The binder covers a strand surface, and the loops beside it, on a DRBM domain-containing protein from Tulasnella sp. JGI-2019a. The surface mixes nonpolar patches with charged side chains.

Target sequence: MSQDLIKRYAVTLNNHKQKGRVDFTTVQVPDGLRHKESWTVTIKFTYARNADNEEVAPFFEVGHGATKGKALTAASFLALRTLGYIPPNTHEPESEGEIS

Starting binder, a 94-residue minibinder: MINLKEMRRRRGGRPLTREDRETIERDAALLMRAAIKIIREGPPSVSLEEKVRTVLRMMDEIMEAEGLDPEEARVFRRFFERKLRRFLRRLRRR

The binder's second and third helices supply most contacts. Every structure, and every gain, loss or neutral effect, is a computational estimate rather than a measurement. Each mutant is compared with the baseline, the best design up to that point. All replacements are in the binder.

## Mutant 1

The replacement p.Thr54Glu changes a helix 3 residue that rests against target Asp31. Predicted binding weakens relative to the baseline. Glu54 touches target Val29 and hydrogen-bonds to Thr40, but its negative charge lies near Asp31. Repulsion probably outweighs the new contacts.

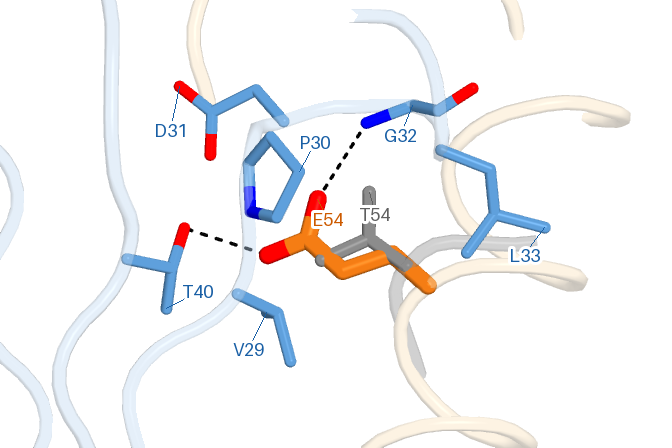
Close-up of p.Thr54Glu near target Val29, Asp31 and Thr40, with the old side chain gray, the new one orange and target residues blue. Here and below, any dashes link polar atoms that lie close in one sampled model; the description keeps to bonds found in a majority of the models.

## Mutant 2

Binder Ile38, in helix 2, lies against target Thr40 and Val62. When p.Ile38Gln is introduced, modelled binding declines. Gln38 retains only Val62, and binder Ala34 loses target Phe60, as Arg57 does target Pro30. A polar amide probably fits this patch less well than a branched hydrocarbon.

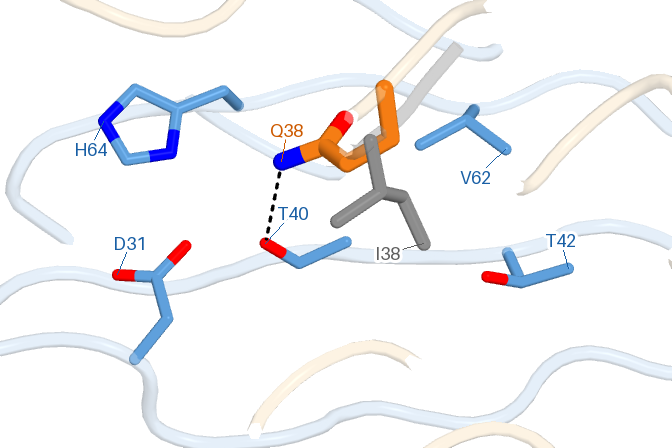
The p.Ile38Gln site with target Thr40, Val62 and His64.

## Mutant 3

In p.Thr54Ile + p.Pro70Glu, the threonine touches target Asp31, while the helix 4 proline has no consistent target contact. Predicted affinity is severely compromised. The complex cannot be modelled reliably, so the cause is unresolved and could involve either replacement.

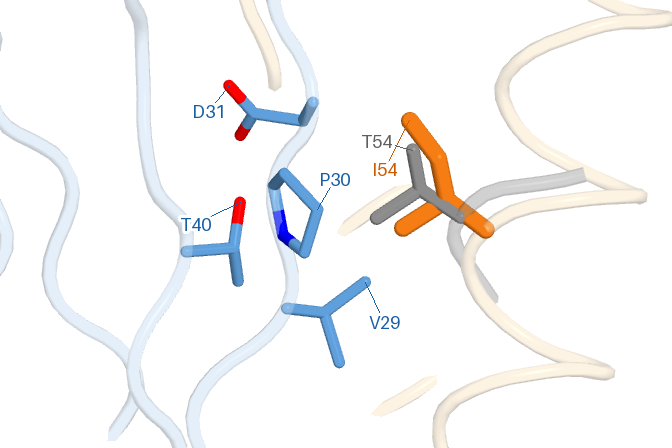
The p.Thr54Ile site with target Val29, Asp31 and Thr40.

## Mutant 4

The replacement p.Ala34Met lengthens a helix 2 side chain that sits against target Phe60. The prediction places it far below the baseline. Met34 reaches target Thr42 and Val62 as well as Phe60, so lost contacts do not explain the result. Its bulk may keep the helix from seating closely.

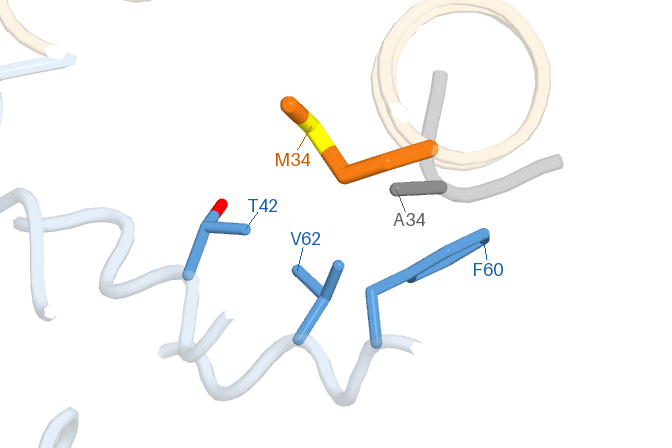
The p.Ala34Met site with target Thr42, Phe60 and Val62.

## Mutant 5

The pair p.Pro43Ser + p.Glu66Ala replaces a loop proline touching target His64 and a helix 3 glutamate salt-bridged to target Lys44. Computed binding is much weaker than the baseline's. No dependable binding arrangement emerges. Losing the proline's rigidity, the charge pair or both could be responsible.

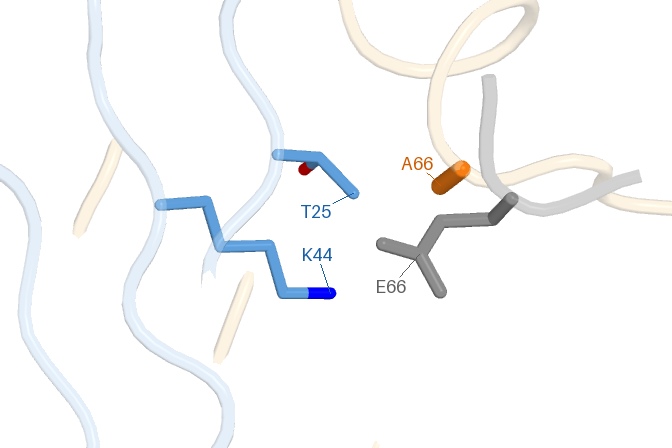
The p.Glu66Ala site with target Thr25 and Lys44.

## Mutant 6

Binder Ile38 contacts target Thr40 and Val62, and binder Thr54 contacts target Asp31. With p.Ile38Thr + p.Thr54Phe, predicted binding declines sharply. The binder's placement becomes uncertain. Reduced nonpolar surface at position 38 and crowding at position 54 are both plausible, but cannot be separated.

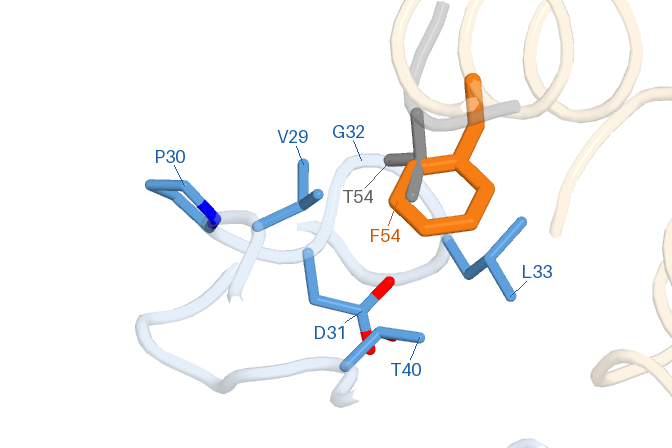
The p.Thr54Phe site with target Val29, Asp31 and Thr40.

## Mutant 7

In p.Lys37Arg + p.Glu61Leu, the helix 2 lysine forms a salt bridge with target Glu61, and the binder's own Glu61, in helix 3, lies over target Val27 and Val29. Predicted affinity improves, and both replacements are carried forward.

Arg37 preserves the salt bridge, and Leu61 rests on Val27. Binder Thr54 gains target Val29, while Arg57 loses its contacts with target Pro30. Leucine probably suits the valine surface better than a charged group, although neither replacement is tested alone.

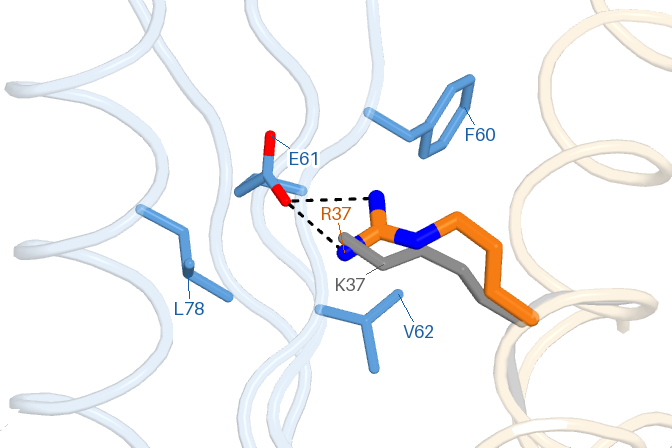
The p.Lys37Arg site with target Phe60, Glu61 and Val62.

## Mutant 8

The pair p.Leu30Arg + p.Arg37Lys changes a helix 2 leucine lying on target Pro58 and Phe60, and reverts the partner of target Glu61. The prediction places it about level with the baseline, which is retained. Arg30 keeps both contacts, probably through its long aliphatic stem, and hydrogen-bonds to the Pro58 backbone. Lys37 keeps the salt bridge, suggesting that either positive residue can serve.

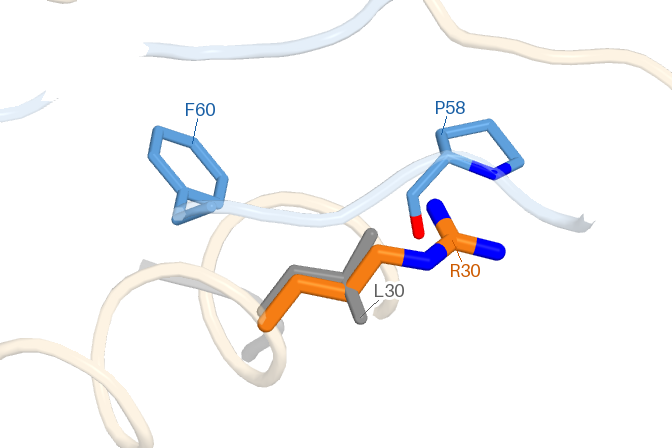
The p.Leu30Arg site with target Pro58 and Phe60.

## Mutant 9

In p.Asn3Ala + p.Glu50Phe, the loop asparagine grazes target Thr46 and the helix 3 glutamate grazes target Leu33. Modelled binding weakens relative to the baseline. Ala3 makes no lasting contact, Phe50 lies against target Asp31, and binder Ile38 loses a contact with target His64. An aromatic ring may be a poor partner for this charged loop, though its effect is not isolated.

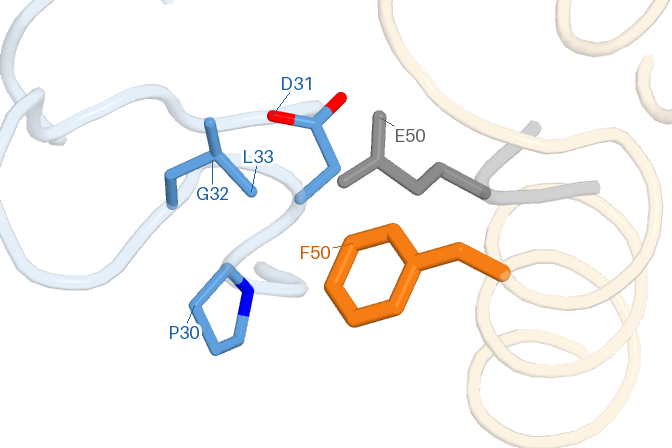
The p.Glu50Phe site with target Asp31, Gly32 and Leu33.

## Mutant 10

Binder Val46, in the loop before helix 3, only brushes target Asp31. When p.Val46Leu is introduced, predicted binding improves, making this the new baseline. Leu46 settles against Asp31, and target Lys36 gains a hydrogen bond from the binder's Ser45 backbone contact and a salt bridge with binder Glu50. The longer side chain appears to bring the two loops into closer register.

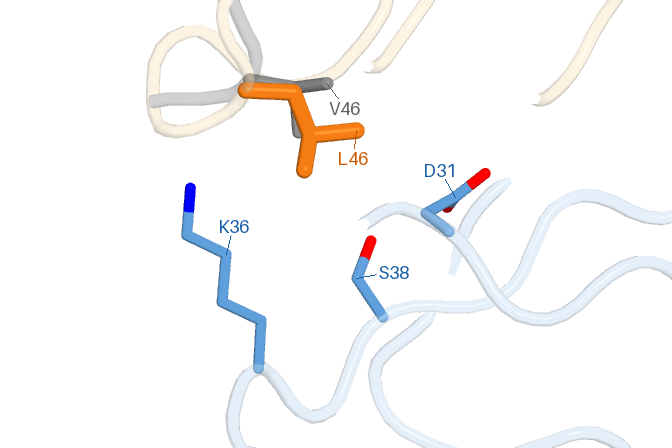
The p.Val46Leu site with target Asp31, Lys36 and Ser38.

## Mutant 11

The pair p.Asp27Asn + p.Leu46Asp alters a helix 2 aspartate salt-bridged to target Lys44 and the leucine against target Asp31. Computed affinity is heavily compromised. Asn27 scarcely reaches Lys44, and Asp46 puts a like charge beside Asp31. Binder Ile38, Pro43 and Glu50 lose their links to target Val62, His64 and Lys36, respectively. Lost attraction and added repulsion may both contribute.

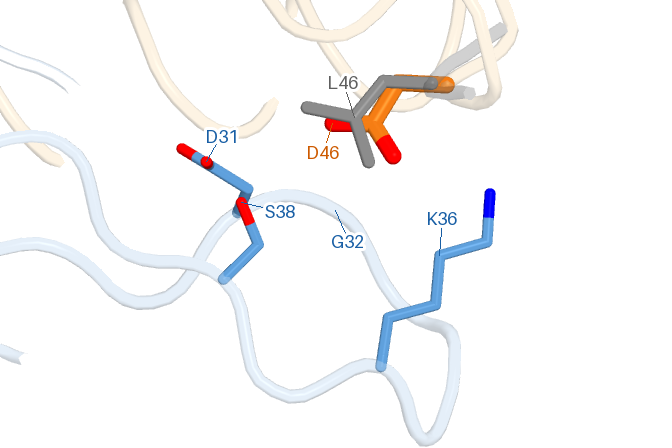
The p.Leu46Asp site with target Asp31, Gly32 and Lys36.

## Mutant 12

In p.Asp27Tyr + p.Leu61Phe, aromatic rings replace the aspartate paired with target Lys44 and the leucine on target Val27. The prediction places this mutant below the baseline. Tyr27 makes only glancing contacts, while Phe61 spreads across target Val27, Gln28 and Val29. Helix 3 gains contacts with the target loop, but binder Lys5 loses its salt bridge to target Asp23. The added packing may not repay the lost charge pairs.

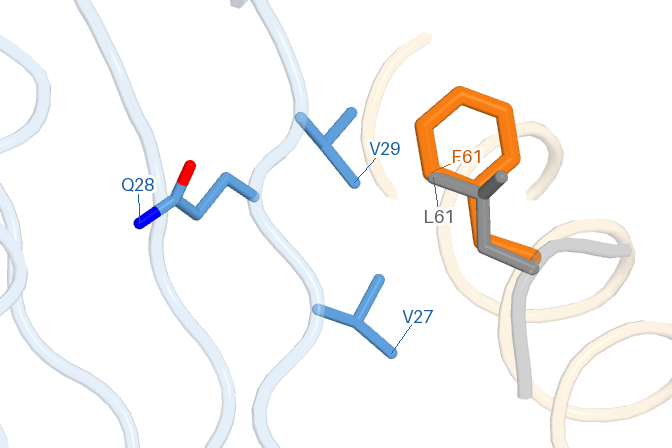
The p.Leu61Phe site with target Val27, Gln28 and Val29.

## Mutant 13

The pair p.Met58Thr + p.Ile62His changes helix 3, where the methionine touches target Thr42 and the isoleucine touches target Val27 and Phe60. Predicted binding is essentially unchanged, and the baseline stands. Thr58 keeps Thr42, while His62 keeps Phe60 and trades Val27 for Lys44. Binder Arg57 regains a hydrogen bond to the target Pro30 backbone, but Lys5 loses its salt bridge. Gains and losses may cancel.

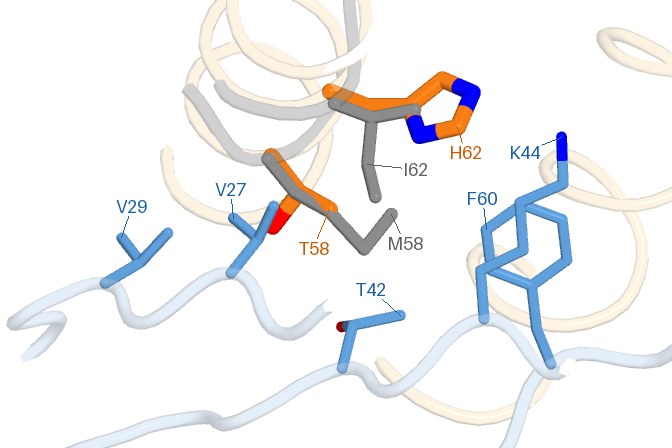
The p.Met58Thr + p.Ile62His sites with target Val27, Thr42, Lys44 and Phe60.

## Mutant 14

Binder Met58 touches target Thr42, and binder Glu66 both packs and pairs with target Lys44. With p.Met58Thr + p.Glu66Asp, modelled binding improves, and both replacements enter the baseline. Thr58 still meets Thr42, and Asp66 keeps the salt bridge without the packing. No new contact explains the gain. Shorter side chains may lose less freedom on binding, but neither can be credited individually.

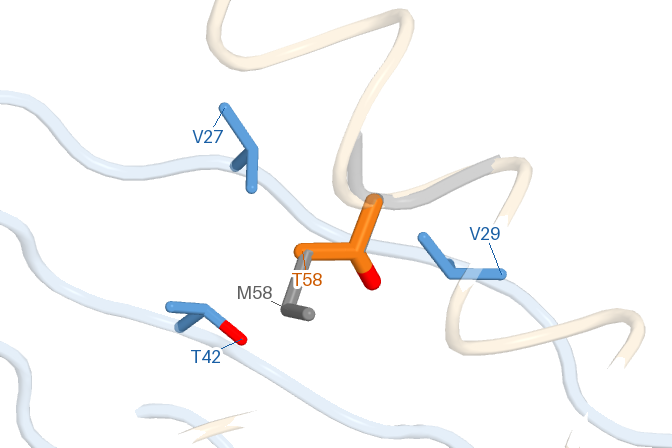
The p.Met58Thr site with target Val27, Val29 and Thr42.

## Mutant 15

The replacement p.Leu46Gln puts an amide in place of the leucine against target Asp31. Predicted affinity is about unaltered, so leucine stays. Gln46 hydrogen-bonds to the side chain and backbone of Asp31. Meanwhile, binder Thr54 loses a hydrogen bond to Asp31, and Glu50 loses its Gly32 contact and Lys36 salt bridge on the target. One polar network apparently substitutes for another.

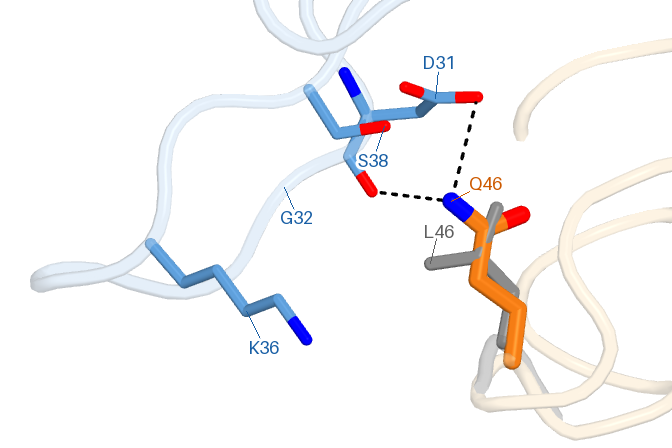
The p.Leu46Gln site with target Asp31, Gly32 and Lys36.

## Mutant 16

The replacement p.Glu50Asp shortens a side chain that touches target Gly32 and forms a salt bridge with Lys36. The prediction places it roughly level with the baseline, and it is not adopted. Asp50 pairs with target Arg34 instead and hydrogen-bonds to His35 and, backbone to backbone, to Gly32. This loop seems to offer either acid a positive partner.

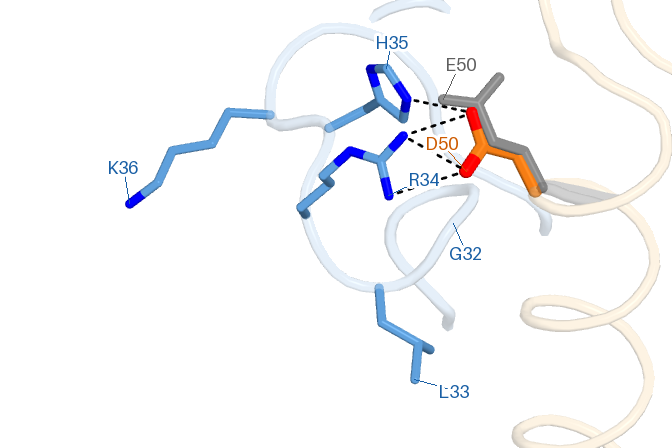
The p.Glu50Asp site with target Gly32, Arg34, His35 and Lys36.

## Final design and target preferences

The best design is mutant 14, carrying p.Lys37Arg + p.Val46Leu + p.Met58Thr + p.Glu61Leu + p.Glu66Asp. Its interface is confidently modelled, and it is predicted to bind far better than the starting binder.

Final sequence: MINLKEMRRRRGGRPLTREDRETIERDAALLMRAAIRIIREGPPSLSLEEKVRTVLRTMDLIMEADGLDPEEARVFRRFFERKLRRFLRRLRRR

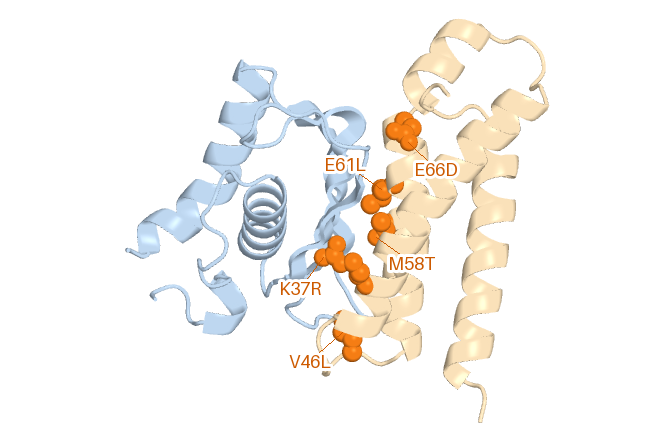
The final complex, with the target pale blue, the binder pale orange and side chains that differ from the start as orange spheres.

The predictions favor closely fitting, largely nonpolar side chains over the target's strands. Binder Leu30, Leu31, Ala34 and Ile62 cover target Phe60, with position 34 best kept small. Binder Ile38 lies on target Thr40 and Val62, Pro43 on His64, Thr58 on Thr42 and Leu61 on Val27.

Around this core, they favor complementary charges: acids at binder positions 27 and 66 for target Lys44, arginine or lysine at 37 for target Glu61, and an acid at 50 for target Lys36 or Arg34. Beside target Asp31, they favor uncharged residues, with leucine or glutamine at binder position 46 and threonine at 54.

The predictions argue against negative charge near target Asp31, bulk at binder position 34 and a polar side chain at 38. Mutants that remove an acid facing target Lys44 or add phenylalanine also fare worse, although each carries another replacement that may share responsibility.